The target is ribosomal RNA small subunit methyltransferase H from the Terrabacteria group.

Target sequence: MFKHKTVLLNETVDMLNIKEDGLYVDCTLGGGGHSSLILSKLNKGHLYCFDQDDEAIVSANEKLAKISDHFTIIHANFKDIKKELAARGIFKVDGIIYDLGVSSPQFDHADRGFSYRENARLDMRMNRRQSLTAYDVVNKYSYEKLIGILFKYGEEKFSKSIARHIERERKIKPIETTFELSEIIRKAIPARARRTGGHPAKRTFQAIRIEVNDELNVFEKSLHDALSLLNVGGRIAVITFHSLEDKIAKYTFNEVSNQKELPKQIAVIPDYLKPSFIKVNRKPILASEEELENNHRSHSAKLRVIERIKEDEKK

Starting minibinder: DDEADFDALFDAFQDAYYDKSPATIGRFRAAARRDLRGLRIFSDLFREFIDELGLDDLDFDALLRR

Structure prediction before any mutation:
Amino acid sequence: MFKHKTVLLNETVDMLNIKEDGLYVDCTLGGGGHSSLILSKLNKGHLYCFDQDDEAIVSANEKLAKISDHFTIIHANFKDIKKELAARGIFKVDGIIYDLGVSSPQFDHADRGFSYRENARLDMRMNRRQSLTAYDVVNKYSYEKLIGILFKYGEEKFSKSIARHIERERKIKPIETTFELSEIIRKAIPARARRTGGHPAKRTFQAIRIEVNDELNVFEKSLHDALSLLNVGGRIAVITFHSLEDKIAKYTFNEVSNQKELPKQIAVIPDYLKPSFIKVNRKPILASEEELENNHRSHSAKLRVIERIKEDEKK
Amino acid sequence: DDEADFDALFDAFQDAYYDKSPATIGRFRAAARRDLRGLRIFSDLFREFIDELGLDDLDFDALLRR
Repeated sequence: MFKHKTVLLNETVDMLNIKEDGLYVDCTLGGGGHSSLILSKLNKGHLYCFDQDDEAIVSANEKLAKISDHFTIIHANFKDIKKELAARGIFKVDGIIYDLGVSSPQFDHADRGFSYRENARLDMRMNRRQSLTAYDVVNKYSYEKLIGILFKYGEEKFSKSIARHIERERKIKPIETTFELSEIIRKAIPARARRTGGHPAKRTFQAIRIEVNDELNVFEKSLHDALSLLNVGGRIAVITFHSLEDKIAKYTFNEVSNQKELPKQIAVIPDYLKPSFIKVNRKPILASEEELENNHRSHSAKLRVIERIKEDEKK
Repeated sequence: DDEADFDALFDAFQDAYYDKSPATIGRFRAAARRDLRGLRIFSDLFREFIDELGLDDLDFDALLRR
């Protein structure tokens, strides 16, 4: 049962310009918040939803079925968006949404080990059928590999100290729970550094989660495929929750929406040289003050939206 | 129980990454050429960031062959 409020719900769905007969994709079904609102605006259209989590799929299916039957839940990683849609005869859609903080089942399920706030086994798998777990990362990765993921995925300035403390403790006995890991991390960070910023384990838990689930590479591949799937007037909306995610969204959108450098002799840019996409919002949309007060997840949320403005070139 | 000098190479790398000045990057470059143990341990990590730091001319394969 999902307990979290959907981040930027109305802002995101409004920015998609839902057409009653359009085709839409929710790459991050989760608790079905965005999907429910999209589905409620469809009459003859259809919604395709992706999720890897068996429990999330069962729960969301029950919720969406109460609204209409114009949806299909695809049990797959959204890195395969183009392949999975093609297998169903879908090659173009009118809107796609990513909510990269959609892990409400993961935050609501204390037994999955995603949070330092509740004690659980070190797991962190979004797809429970994969072999790699947080336990494996913490107990089986070499010292230098731990430093690497903490540095690059956690942006952690104390990556060496944390990796050293983990290595020392796991030689005594395996580190098995989130609270055991959190305490090791806390001891590895100087007291003065712990008095500023968020929880001392936050960056390390983020790094391990990204490593376990390959989150950044999965998102980048999916986003490039998603751009190729848009009809003219179709939009992609992305909600990001940390700087690494935002960098990918921002860079990818800039890559396809910026005007390429042209010779100075060209007075009028031919249509074939104009970009195929335009950013709907130049600055990210942030949560309202009301949402910030009522939804702690929204504090880091940034919404970026892009629109296709040109047909694919024909052969 | 002695920390090896290869941890010092990672420290130089991290300083260069966050400061990005010619001085810190130059210190990392020099340290990478001298600290073979540290380079063997961390070369895979360093390769991911070598372009960002402007160290394209640092040939890790040649250094590791010494």

All structures and binding outcomes here are computed predictions, and none comes from an experiment.

The first trial combines D11W, Y18K and I41K. In the starting binder, Asp11 forms a salt bridge with target Lys160, Tyr18 rests on target Phe151 and Lys157, and Ile41 lies against target Glu144. The replacements are predicted to destabilize the complex greatly, and no reliable pose emerges. Lys18 may be repelled by target Lys157, but its effect cannot be separated from the others.

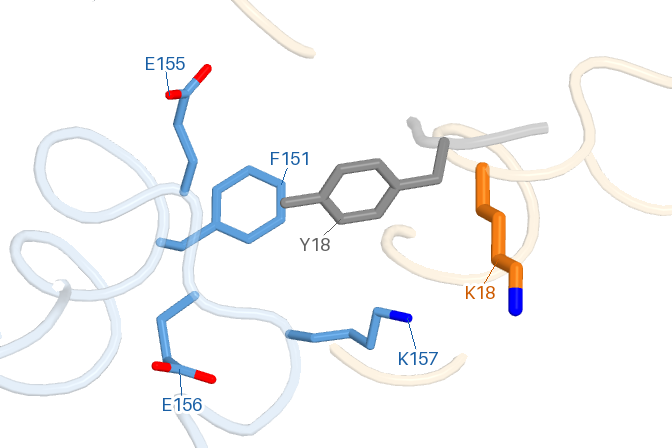
Y18K beside target Phe151, Glu155, Glu156 and Lys157, with the old side chain gray, the new one orange and target residues blue. Each close-up shows one of several predicted models, with close polar atoms joined by dashes; a bond that most other predictions lack is treated as absent in the text.

D11Y, F13H and Y18V alter two of the same positions along with binder Phe13, which touches target Phe151. Severe destabilization is predicted, with no dependable placement of the binder. Exchanging two aromatic neighbors of Phe151 for smaller or more polar residues plausibly leaves its ring poorly covered.

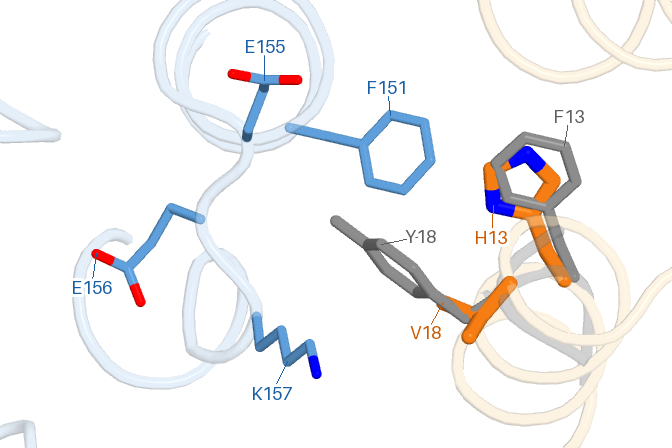
Y18V and F13H, with the variant overlaid on the earlier pose, near target Phe151, Glu155, Glu156 and Lys157.

The next trial pairs D11G and Y18I with E48K, at a helix 3 glutamate that forms a salt bridge with target Lys152. This set is predicted to destabilize the complex. None of the new residues keeps a steady contact, and the binder shifts, bringing its Phe46 onto target Phe151. Lost packing, glycine in a helix and a charge reversal near Lys152 could each contribute. The starting design remains the incumbent, the best so far.

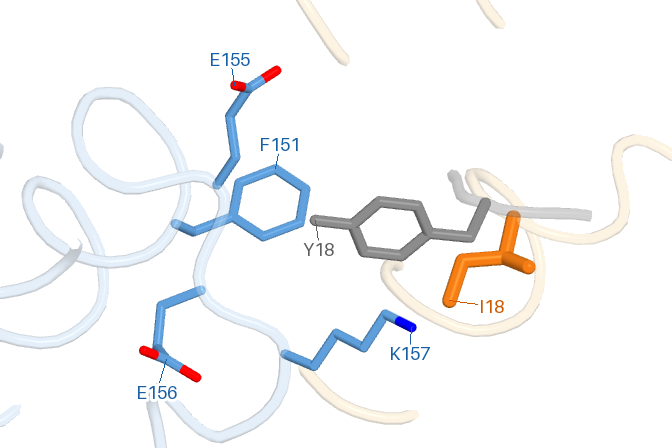
Y18I near target Phe151, Glu155, Glu156 and Lys157.

D7F replaces a helix 1 aspartate that hydrogen-bonds to target Tyr143, lies against Tyr143 and Lys160, and pairs with Arg164. Alone, it is predicted to destabilize the complex sharply. The pose becomes uncertain, probably because a bulky nonpolar ring can supply neither the hydrogen bond nor the negative charge this basic patch favors.

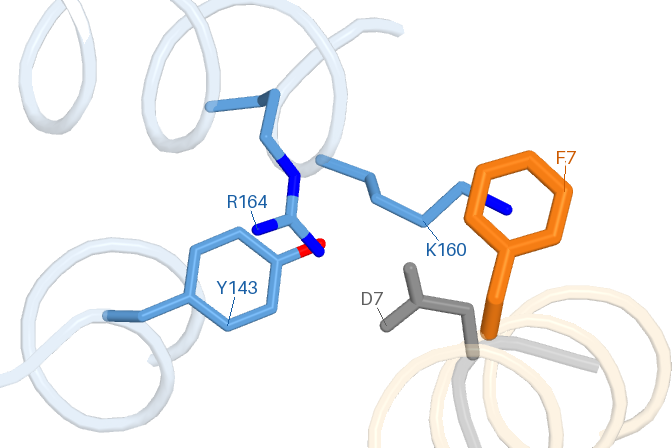
D7F, with the variant overlaid on the earlier pose, among target Tyr143, Lys160 and Arg164.

E3K reverses a charge near the start of helix 1, where Glu3 has no lasting target contact. It is predicted to stabilize the complex and joins the incumbent. Lys3 lies along target Tyr143 and forms a salt bridge with Glu167, while binder Phe49 gains contact with target Lys152. Lysine likely suits the spot because its hydrocarbon stem can cover a ring while its tip reaches an acid.

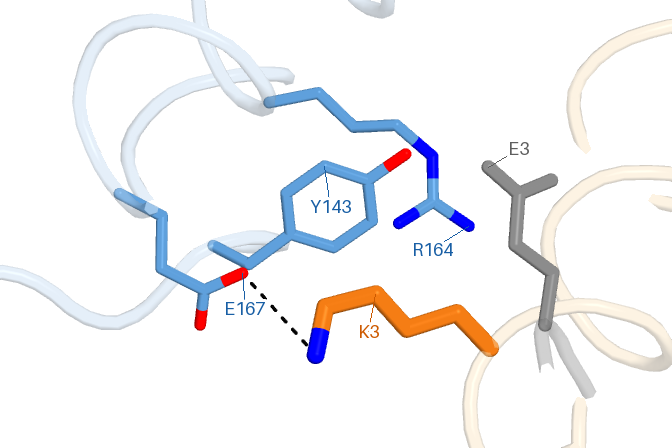
E3K, with the old binder overlaid on the new pose, near target Tyr143, Arg164 and Glu167.

D7N, F10Q and E48D come together. Binder Asp7 engages target Tyr143, Lys160 and Arg164, Phe10 sits on target Ile147 and Phe151, and Glu48 pairs with target Lys152. The prediction is a much less stable complex, without a trustworthy pose. Removing a charge, making a hydrophobic contact polar and shortening an acid are all possible causes.

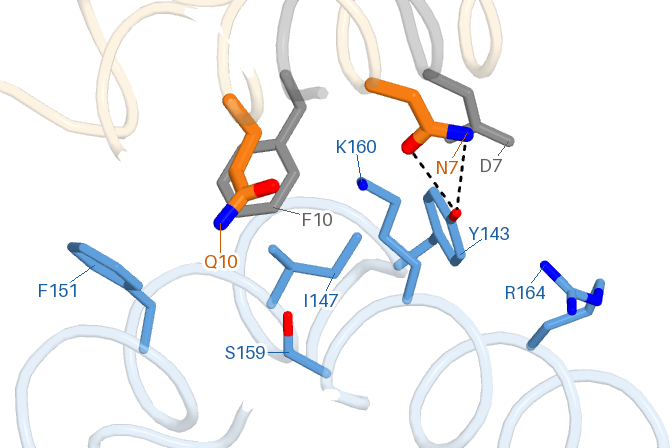
F10Q and D7N with target Tyr143, Ile147, Phe151, Ser159, Lys160 and Arg164.

D11S changes only the aspartate paired with target Lys160. Predicted stability is essentially unchanged, and the incumbent keeps Asp11. Ser11 hydrogen-bonds to the same lysine, suggesting that a small polar partner is enough. Losing this salt bridge is therefore unlikely to explain the earlier losses by itself.

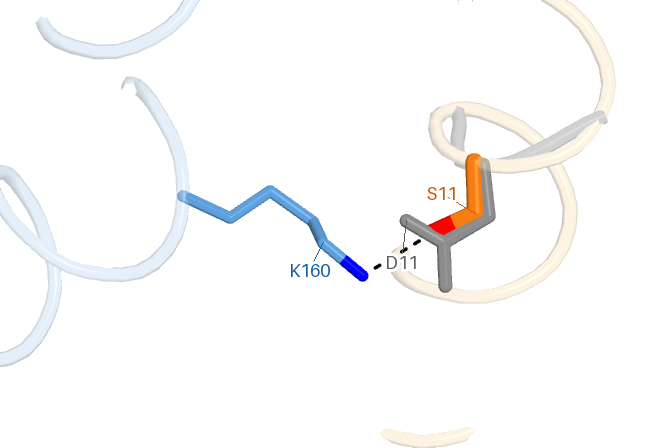
D11S beside target Lys160.

Another trial brings in Y17W, G38A and F49V. Binder Tyr17 touches target Phe151, Gly38 in helix 3 has no steady partner, and Phe49 meets target Phe151 and Lys152. Together they are predicted to stabilize the complex, and all are carried forward. Trp17 stays on Phe151, Val49 retains only Lys152, and Ala38 makes no lasting contact. Binder Leu45 gains contact with target Glu144 as binder Phe42 leaves Glu144 and Ile147. A broader ring at 17 and a firmer helix at 38 may help, though neither is tested alone.

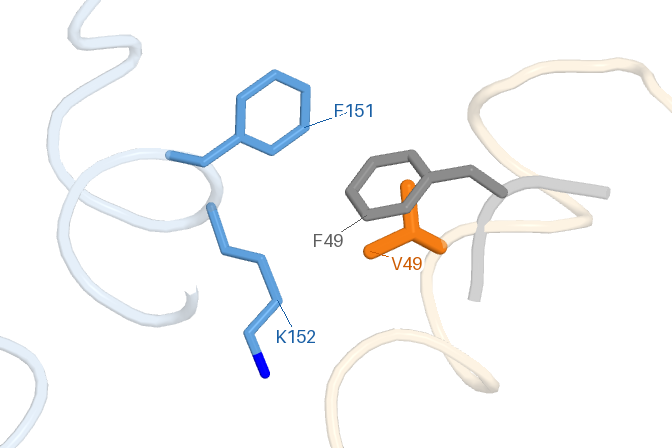
F49V next to target Phe151 and Lys152.

F13M substitutes a flexible chain for one of the binder rings on target Phe151. A large destabilization is predicted. Met13 still touches Phe151, but binder Leu45 moves onto that ring and loses its contacts with target Glu144, Lys145 and Lys152. The rigid phenyl group may be needed to hold the helices in position.

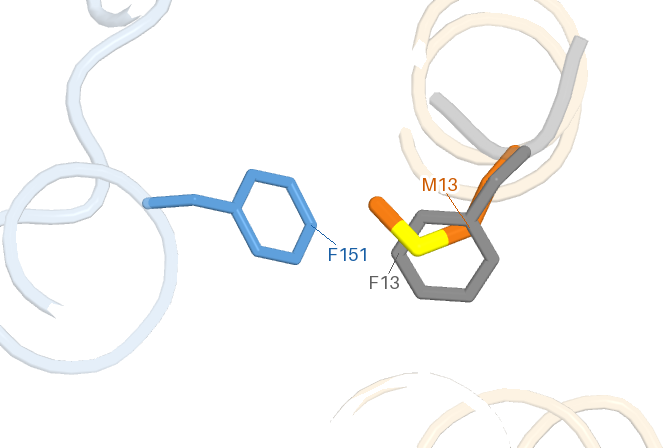
F13M against target Phe151.

A32L enlarges a helix 2 residue that has no steady contact with the target. The replacement is predicted to stabilize the complex and enters the incumbent. Leu32 also stays off the interface, although a close approach between binder Lys3 and the like-charged target Lys171 disappears. Better packing within the binder is conceivable, but the contacts offer no direct explanation.

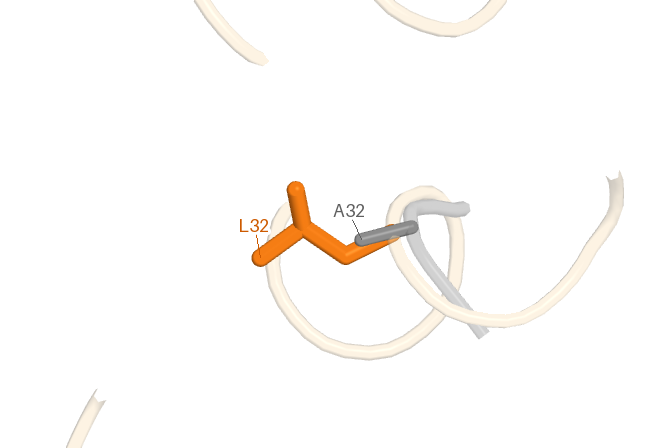
A32L, with no target residue near enough to be drawn.

W17L exchanges the indole resting on target Phe151 for an aliphatic group. This is predicted to destabilize the complex substantially. Leu17 still reaches Phe151, yet binder Gln14 loses its hydrogen bond to the backbone of target Lys157, binder Tyr18 leaves that lysine, and binder Glu52 loses its salt bridge with target Lys247. A large ring at 17 seems to support the surrounding contacts.

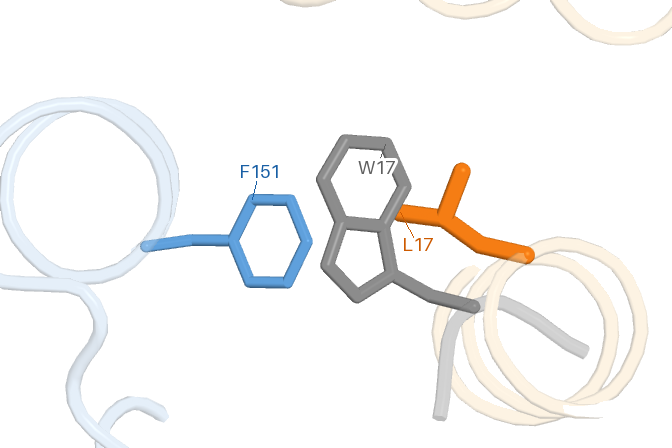
W17L against target Phe151.

L45Y affects a helix 3 leucine that lies on target Glu144 and Lys145 and makes a backbone hydrogen bond with Lys152. The complex is predicted to be destabilized. Tyr45 preserves these contacts, but binder Phe46 trades target Lys152 for Ile147, and binder Lys3 again nears target Lys171. The larger side chain may nudge the binder into a poorer fit.

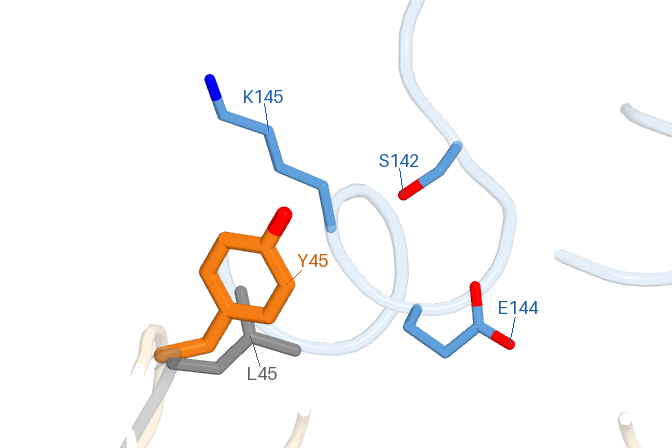
L45Y near target Ser142, Glu144 and Lys145.

D11H, V49S and E52I replace the binder's partners for target Lys160, Lys152 and Lys247, respectively. The combination is predicted to destabilize the complex. His11 only grazes Lys160, and Ser49 brushes target Lys152 and Leu244. Ile52 settles against target Ser243 and Lys247, while binder Asp51 takes over the salt bridge. These gains apparently fail to offset the looser contacts and a renewed approach of binder Lys3 to target Lys171.

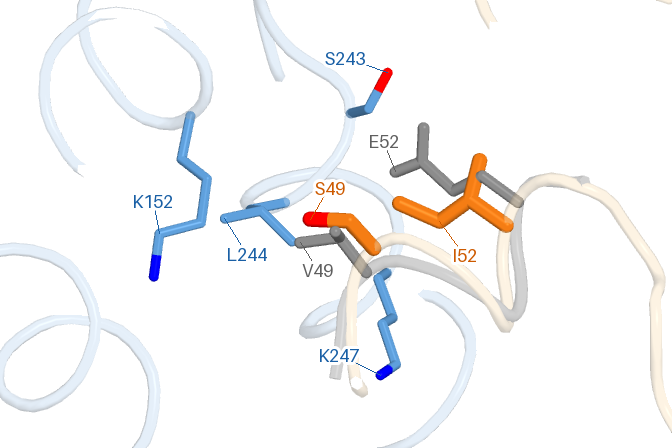
E52I and V49S, with the old binder overlaid on the new pose, near target Lys152, Ser243, Leu244 and Lys247.

K3D, F6I and W17Y all fall in helix 1, where Lys3 engages target Tyr143 and Glu167, Phe6 touches target Glu144, and Trp17 covers target Phe151. Predicted stability drops steeply. Asp3 pairs with target Arg164 but sits close to the like-charged Glu167. Ile6 and Tyr17 keep their positions' partners, while binder Leu45 slips onto Phe151 as it does with F13M. Charge repulsion and smaller side chains may share responsibility.

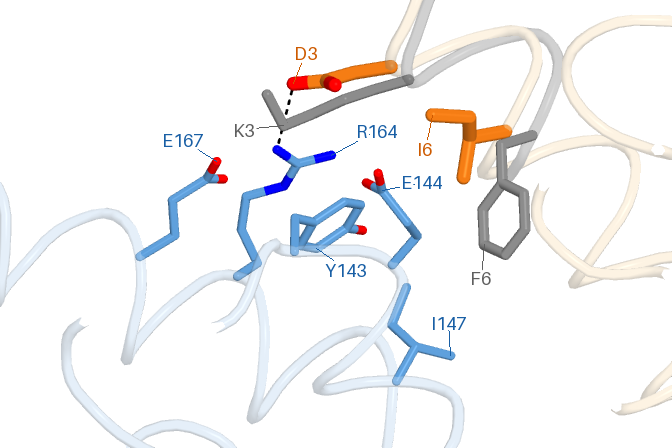
K3D and F6I with target Tyr143, Glu144, Ile147, Arg164 and Glu167.

F6R puts a positive charge in place of the binder ring touching target Glu144. It is predicted to destabilize the complex heavily, leaving no credible pose. Although arginine could in principle pair with that glutamate, the position lies near target Ile147 and probably needs hydrophobic bulk.

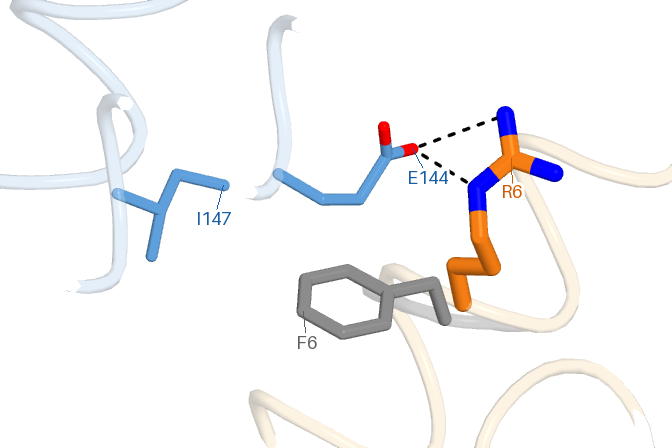
F6R near target Glu144 and Ile147.

The best design carries E3K, Y17W, A32L, G38A and F49V, and is predicted to form a far more stable complex than the starting binder.

Final sequence: DDKADFDALFDAFQDAWYDKSPATIGRFRAALRRDLRALRIFSDLFREVIDELGLDDLDFDALLRR

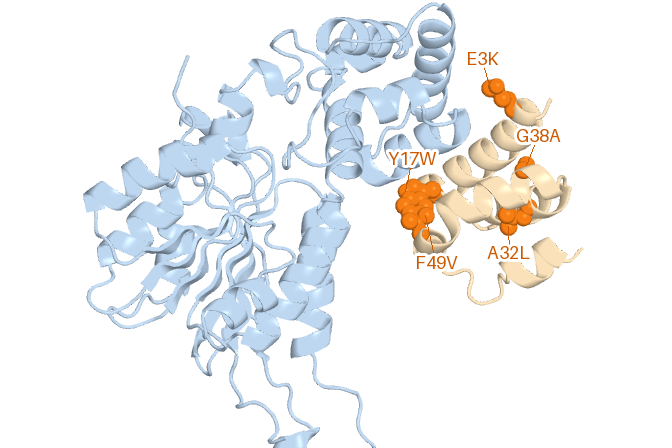
The final complex, with the target pale blue, the binder pale orange and side chains that differ from the start as orange spheres.

The predictions favor a binder whose helices 1 and 3 surround target Phe151 with aromatic side chains: Phe10, Phe13, Trp17 and Phe46. Single replacements support a ring most directly at 13 and 17. Beside this cluster, they favor hydrophobic Phe6 and Leu45 against target Glu144. At the edge, charges should complement the target, with Lys3 facing Glu167 and Asp7 between Tyr143 and Arg164, while aspartate or serine serves at 11 opposite Lys160. Binder Gln14 and Tyr18 hold the target's Lys157 loop, and Val49 and Glu52 meet target Lys152 and Lys247, though none of these is tested alone. The predictions argue against an acid at 3, arginine at 6, a nonpolar ring at 7, methionine at 13, leucine at 17 and tyrosine at 45.